# Designing a minibinder for a Bacillota glutaredoxin domain-containing protein

Target sequence: MINKKVVFGSSMCPDCIVMKNELDKRGIKYLYLDINENLANLKKFLIFRENSAFDFAKKNGSIGIPAMVINDGEKIIFSIEEFDKLF

Starting binder, 93 residues: SEAEEAELARRLRRALRRMKRDLRELAVGDPELERFARHLARYPSPQFLLVVLHADFPEFAEVLREADSMRVLVEGAERFQRTLRRAAERKAQ

Predicted structure:
């Protein structure tokens, strides 16, 4: 059951804009935390980034955004391709 | 204030730019550090650089963990950068 959705992203990130727009288009409620806007958002993201879901990003040197954290990390998804299965 | 926040952002950008330079100099002859320096070069945004530094450089991860404000983060980053600068100068001798 999906109750909480937090999306970490950046206005400088095209894929983040795509995910945000698709969520808005579908009427899905979420909290958007821009990691470039303030230190608290960045530090929150870095805690979740320790999750093994981010291993791909750590290995290839990418940031790992957009990242939708569902239910405080029960599931973390990185693209809108997952949306039809979840919403 | 907005002026104080802008000054802190400018200082952070400068410290991170200098860290990138210092790490490239330290990386000469160190394959693992060369790979890390190449990752850093990919990121124009200060916050993106912080993410990469946090993941791959434990001393900087501590700076981020300890910082409870932008001022403290910037001061810690500047201290860390000076340490890197000194190490790069020693290697060049």

The site combines a helical stretch of the target, including L39, L42, K43, F45, L46 and R49, with loops bearing S10, M12, I35, N36, G61, I63 and I65. Binder helix 3 lies across it, flanked by helix 2 near target G61 and helix 4 near target K43. All structures here are modelled, and all effects on binding are predicted from them, not measured.

Each mutant is made from, and compared with, the best design so far: the incumbent.

## Helix 3 and its surroundings

Does Q47A leave the binder's affinity intact?

Prediction: No, affinity actually increases greatly. In helix 3, both glutamine and alanine rest against target N36. The contacts do not explain the gain, though alanine may help by favoring a helix. This mutant becomes the incumbent.

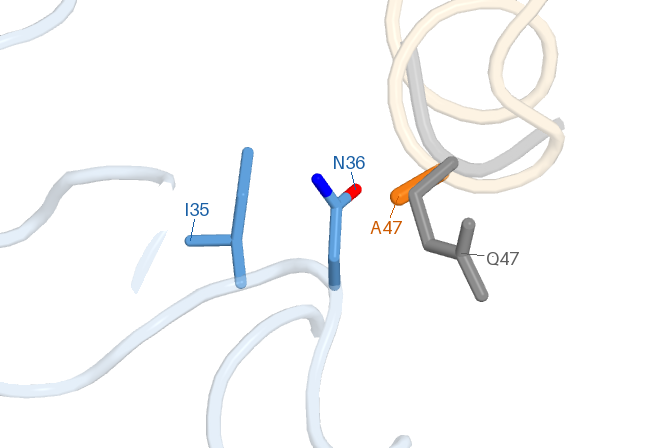
Q47A beside target I35 and N36, with the old side chain gray, the new one orange and target residues blue. Only one of the repeated predictions is pictured each time, with dashes for its possible hydrogen bonds; the text follows the consensus of the predictions, so the two can differ.

Might the L23V mutant be expected to bind more poorly?

Prediction: No; binding should be similar. Neither side chain at this helix 1 position keeps contact with the target. The incumbent retains L23.

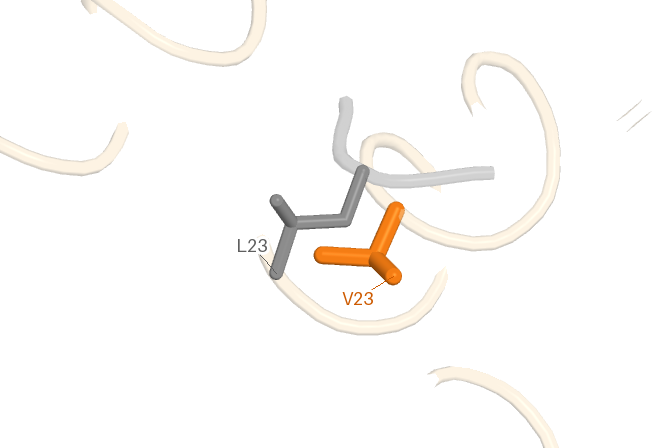
L23V, with no target residue near enough to draw.

Would V51A hurt the binder's grip on the target?

Prediction: Yes, it would weaken binding sharply. V51, in helix 3, nestles among target F45, L46, R49 and I63. Alanine is probably too small to fill this largely nonpolar hollow, and the mutant cannot be placed reliably on the target. V51 stays.

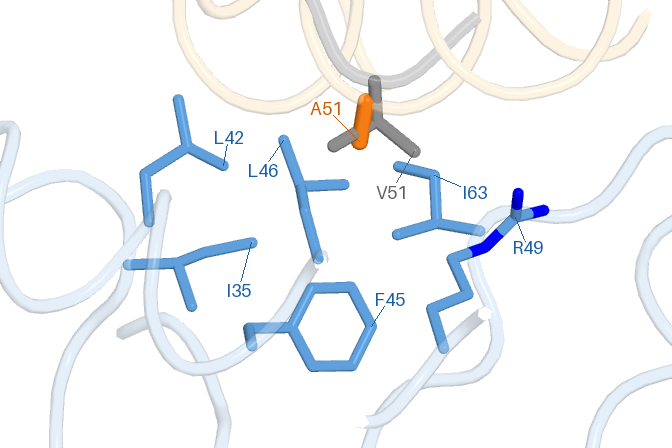
V51A among target F45, L46, R49 and I63.

Does Y43R leave affinity intact?

Prediction: No, affinity drops steeply. From the loop before helix 3, Y43 hydrogen-bonds to the backbone of target G61 and leans on target I63. Arginine makes no lasting contact. The penalty may come from its positive charge rather than from the missing ring, and the mutation is dropped.

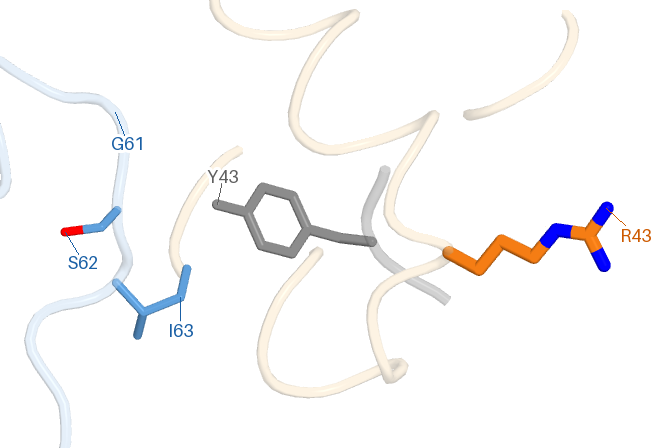
Y43R beside target G61, S62 and I63.

## Around target K43

Might R65L be expected to weaken binding?

Prediction: Yes, much poorer binding is expected. This helix 4 position hydrogen-bonds to target K43 through its backbone with either side chain, but binder L64 loses its own bond to K43. Leucine may shift the end of the helix. R65 is kept.

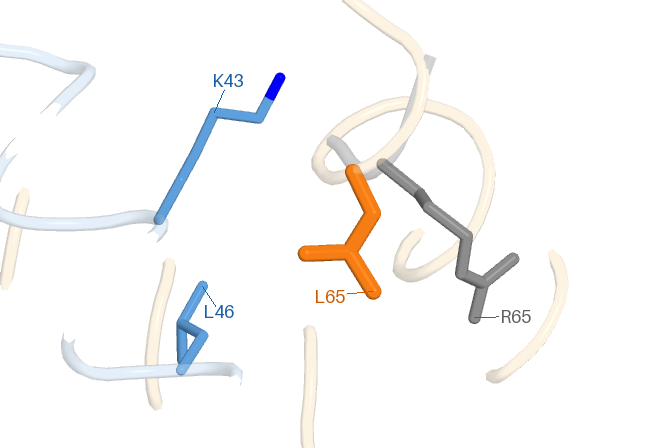
R65L near target K43 and L46.

Would L64W hurt the binder's grip?

Prediction: Yes, it would weaken binding greatly. L64, in helix 4, touches target L46 while its backbone bonds to target K43. With tryptophan, no dependable binding arrangement emerges, suggesting that the rigid rings are too bulky here. The incumbent stands.

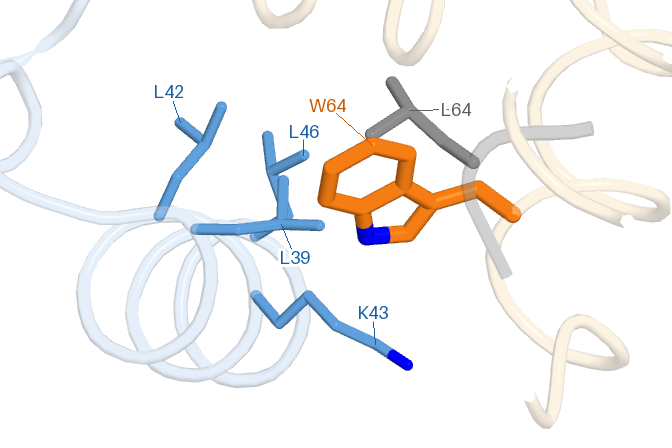
L64W facing target L39, L42, K43 and L46.

Does S69V leave affinity intact?

Prediction: No, affinity falls a long way. S69, in the loop after helix 4, only grazes target L39, yet the mutant's placement becomes uncertain. So slight a contact explains little; branched valine may disturb the loop's shape. Serine stays.

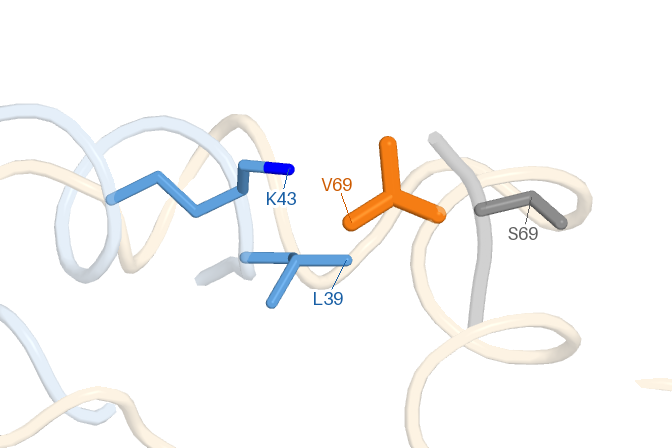
S69V laid onto the earlier design's pose, near target L39 and K43.

## The face against target I63

Might the F48H mutant bind more poorly?

Prediction: Yes, far poorer binding is expected. F48 reaches from helix 3 to target S10, M12, I35, I63 and I65. Smaller, more polar histidine keeps only I63 and probably suits this pocket badly. Binder Y43 also loses contact with target I63, binder V51 with target F45, and binder S45 its hydrogen bond to target N36. F48 remains.

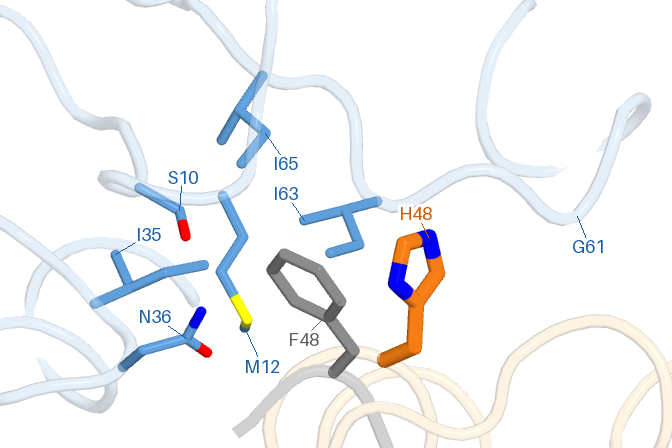
F48H among target S10, M12, I35, I63 and I65.

Would Y43H/H54I hurt the binder's grip?

Prediction: Yes, it would weaken binding severely. In the incumbent, loop residue Y43 meets target G61 and I63, and H54 in helix 3 lies against target L46. The mutant has no trustworthy docked position, and neither mutation can be blamed alone. Both are discarded.

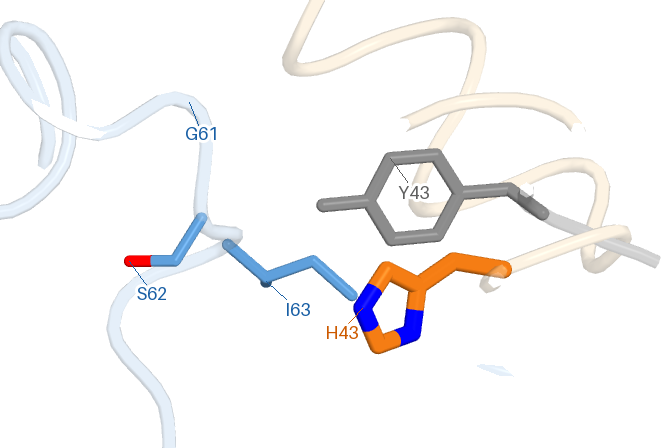
Y43H beside target G61, S62 and I63.

Does V52L leave affinity intact?

Prediction: No, affinity actually rises substantially. Valine at this helix 3 position scarcely reaches target I63, whereas leucine settles against it. The extra carbon plausibly closes a gap and buries more nonpolar surface. The new incumbent carries Q47A/V52L.

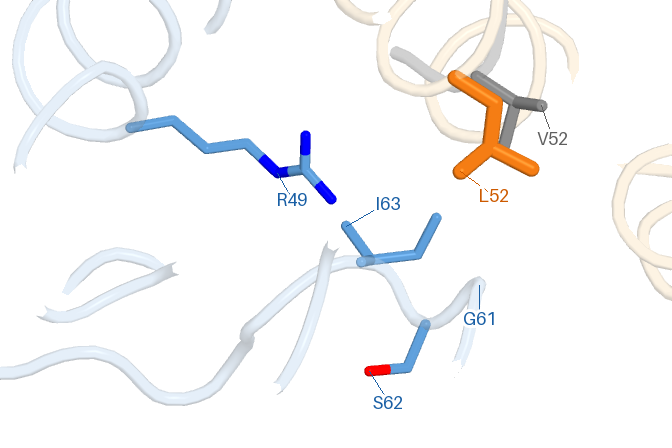
V52L near target R49, G61, S62 and I63.

Might V51D/H54M be expected to bind more poorly?

Prediction: Yes, much poorer binding is expected. Both original helix 3 residues touch target L46, and V51 also meets target F45, R49 and I63. The mutant finds no convincing fit. Burying a charged aspartate is a likely cost, although H54M is not tested separately. Neither is kept.

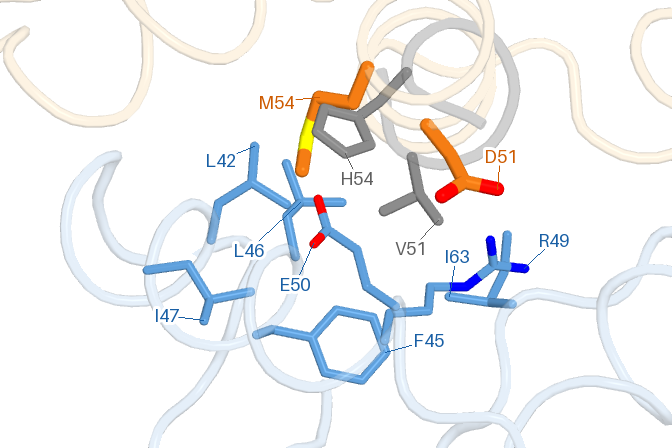
V51D/H54M laid onto the earlier design's pose, by target F45, L46, R49 and I63.

## The flanks of the site

Would A47N/R65Y hurt the binder's grip?

Prediction: Yes, it would weaken binding greatly. In helix 3, N47 keeps alanine's contact with target N36, adds target L42 and hydrogen-bonds to the backbone of target I35. Binder F48 now touches N36 too, and Y65 in helix 4 preserves the backbone bond to target K43. These contacts do not explain the decline, which could stem from either mutation. The incumbent stands.

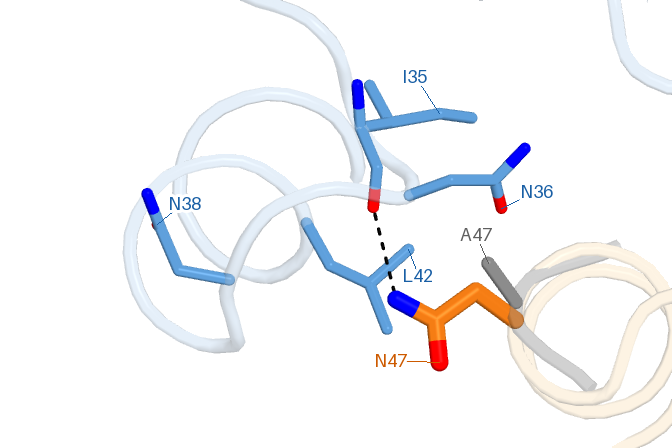
A47N beside target I35, N36, N38 and L42.

Does E62R leave affinity intact?

Prediction: Yes, affinity is about the same. Neither residue at this helix 4 position engages the target steadily, which may be why reversing the charge matters little. E62 stays.

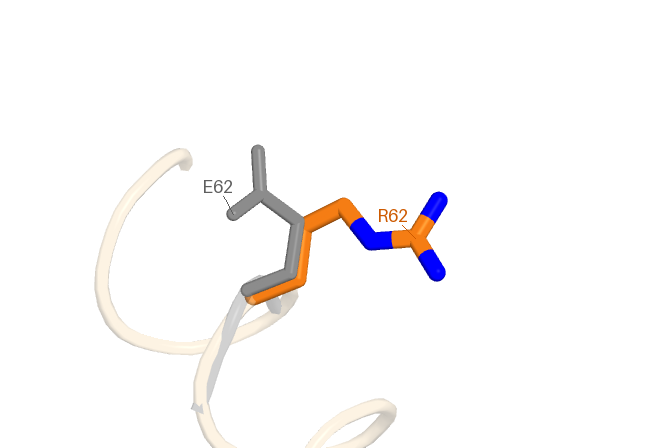
E62R, with no target residue close enough to show.

Might the Y43L mutant bind more poorly?

Prediction: No; binding should be similar. Leucine gives up the loop tyrosine's contacts with target G61 and I63, while binder H39 switches from touching G61 to hydrogen-bonding with its backbone, perhaps compensating. Tyrosine thus appears replaceable, though not by arginine. The incumbent keeps Y43.

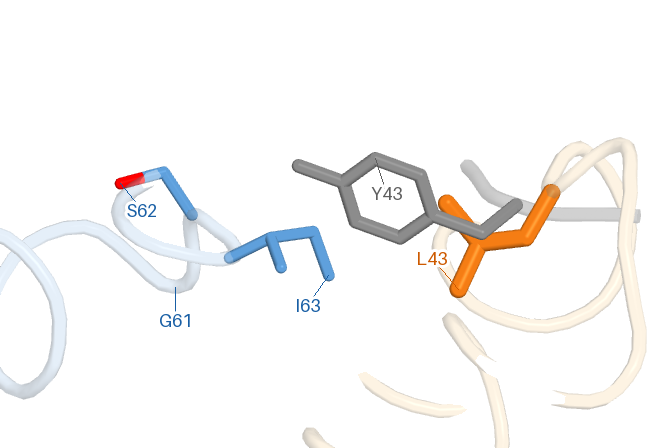
Y43L beside target G61, S62 and I63.

## Along target L39 and L42

Would P44E/L64M hurt the binder's grip?

Prediction: No, it would improve it. Loop position 44 has no stable target contact before or after. In helix 4, M64 keeps the backbone bond to target K43 and adds contact with target L42, while binder M70 comes against target L39. Flexible methionine may fit where tryptophan does not, but the two mutations' effects cannot be separated. Both join the incumbent.

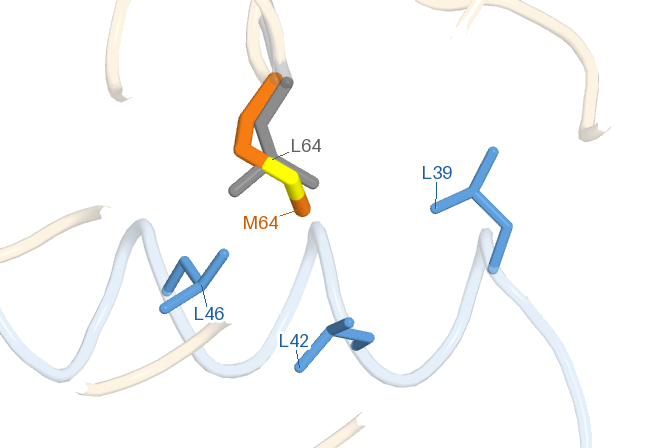
L64M facing target L39, L42 and L46.

Does L73R leave affinity intact?

Prediction: No, affinity drops sharply. In helix 5, arginine presses on target L39, which leucine only brushes. However, binder M64 loses its hold on target L42 and K43, and binder S45 leaves target M12. The long, charged side chain may nudge the binder out of position. L73 stays.

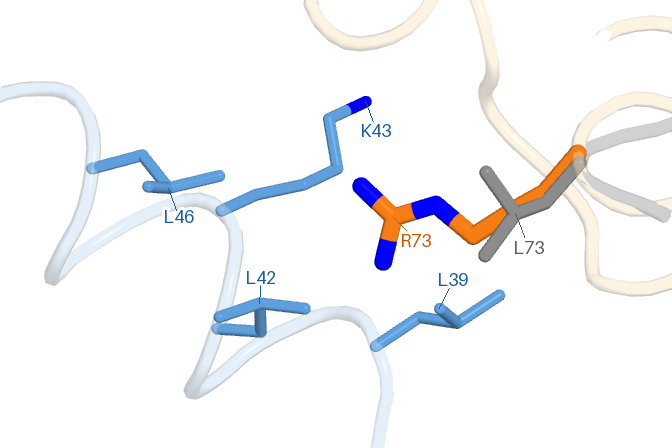
L73R near target L39, L42, K43 and L46.

Might A67W be expected to weaken binding?

Prediction: Yes, far poorer binding is expected. This loop residue keeps its backbone bond to target K43, and tryptophan adds packing against target L39 and K43. Target R49 also gains a contact with binder A55 and a salt bridge with binder D56. Yet binder M64 and R65 lose their backbone bonds to K43, and M64 leaves target L42, losses that seem to outweigh the gains. A67 is retained.

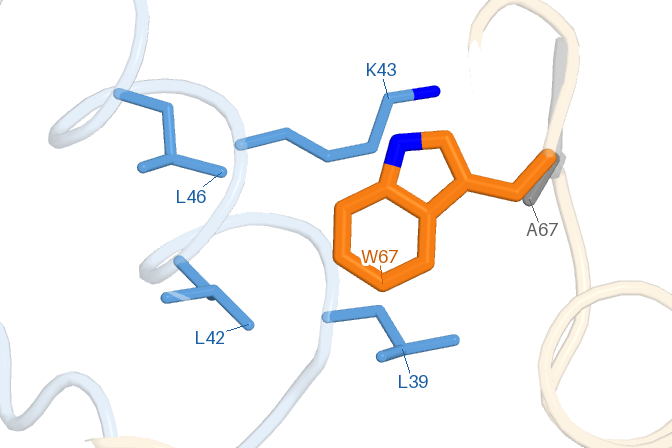
A67W beside target L39, L42, K43 and L46.

## The whole interface

The best design carries P44E/Q47A/V52L/L64M. Its interface is modelled with confidence, and it is predicted to bind far better than the starting binder.

Final sequence: SEAEEAELARRLRRALRRMKRDLRELAVGDPELERFARHLARYESPAFLLVLLHADFPEFAEVMREADSMRVLVEGAERFQRTLRRAAERKAQ

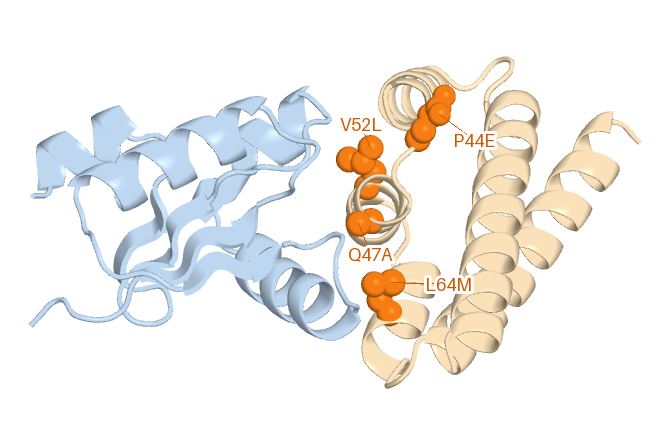
The final complex, with the target pale blue, the binder pale orange and side chains that differ from the start as orange spheres.

The predictions favor a closely fitted nonpolar face on binder helix 3: phenylalanine at 48 against target I35, I63 and I65, valine at 51 against target F45 and L46, and leucine at 52 to reach target I63. Small alanine is preferred to glutamine at binder position 47.

On the flanks, they favor backbone hydrogen bonds from binder positions 64, 65 and 67 to target K43, with arginine at 65, alanine at 67 and methionine at 64, the last tested only alongside E44. Binder position 43 accepts tyrosine or leucine, each in a design that hydrogen-bonds to the backbone of target G61.

They disfavor shrinking binder V51, making F48 more polar, placing tryptophan at 64 or 67, valine at 69, or arginine at 43 or 73. New contacts are not expected to help when they displace the backbone bonds to target K43.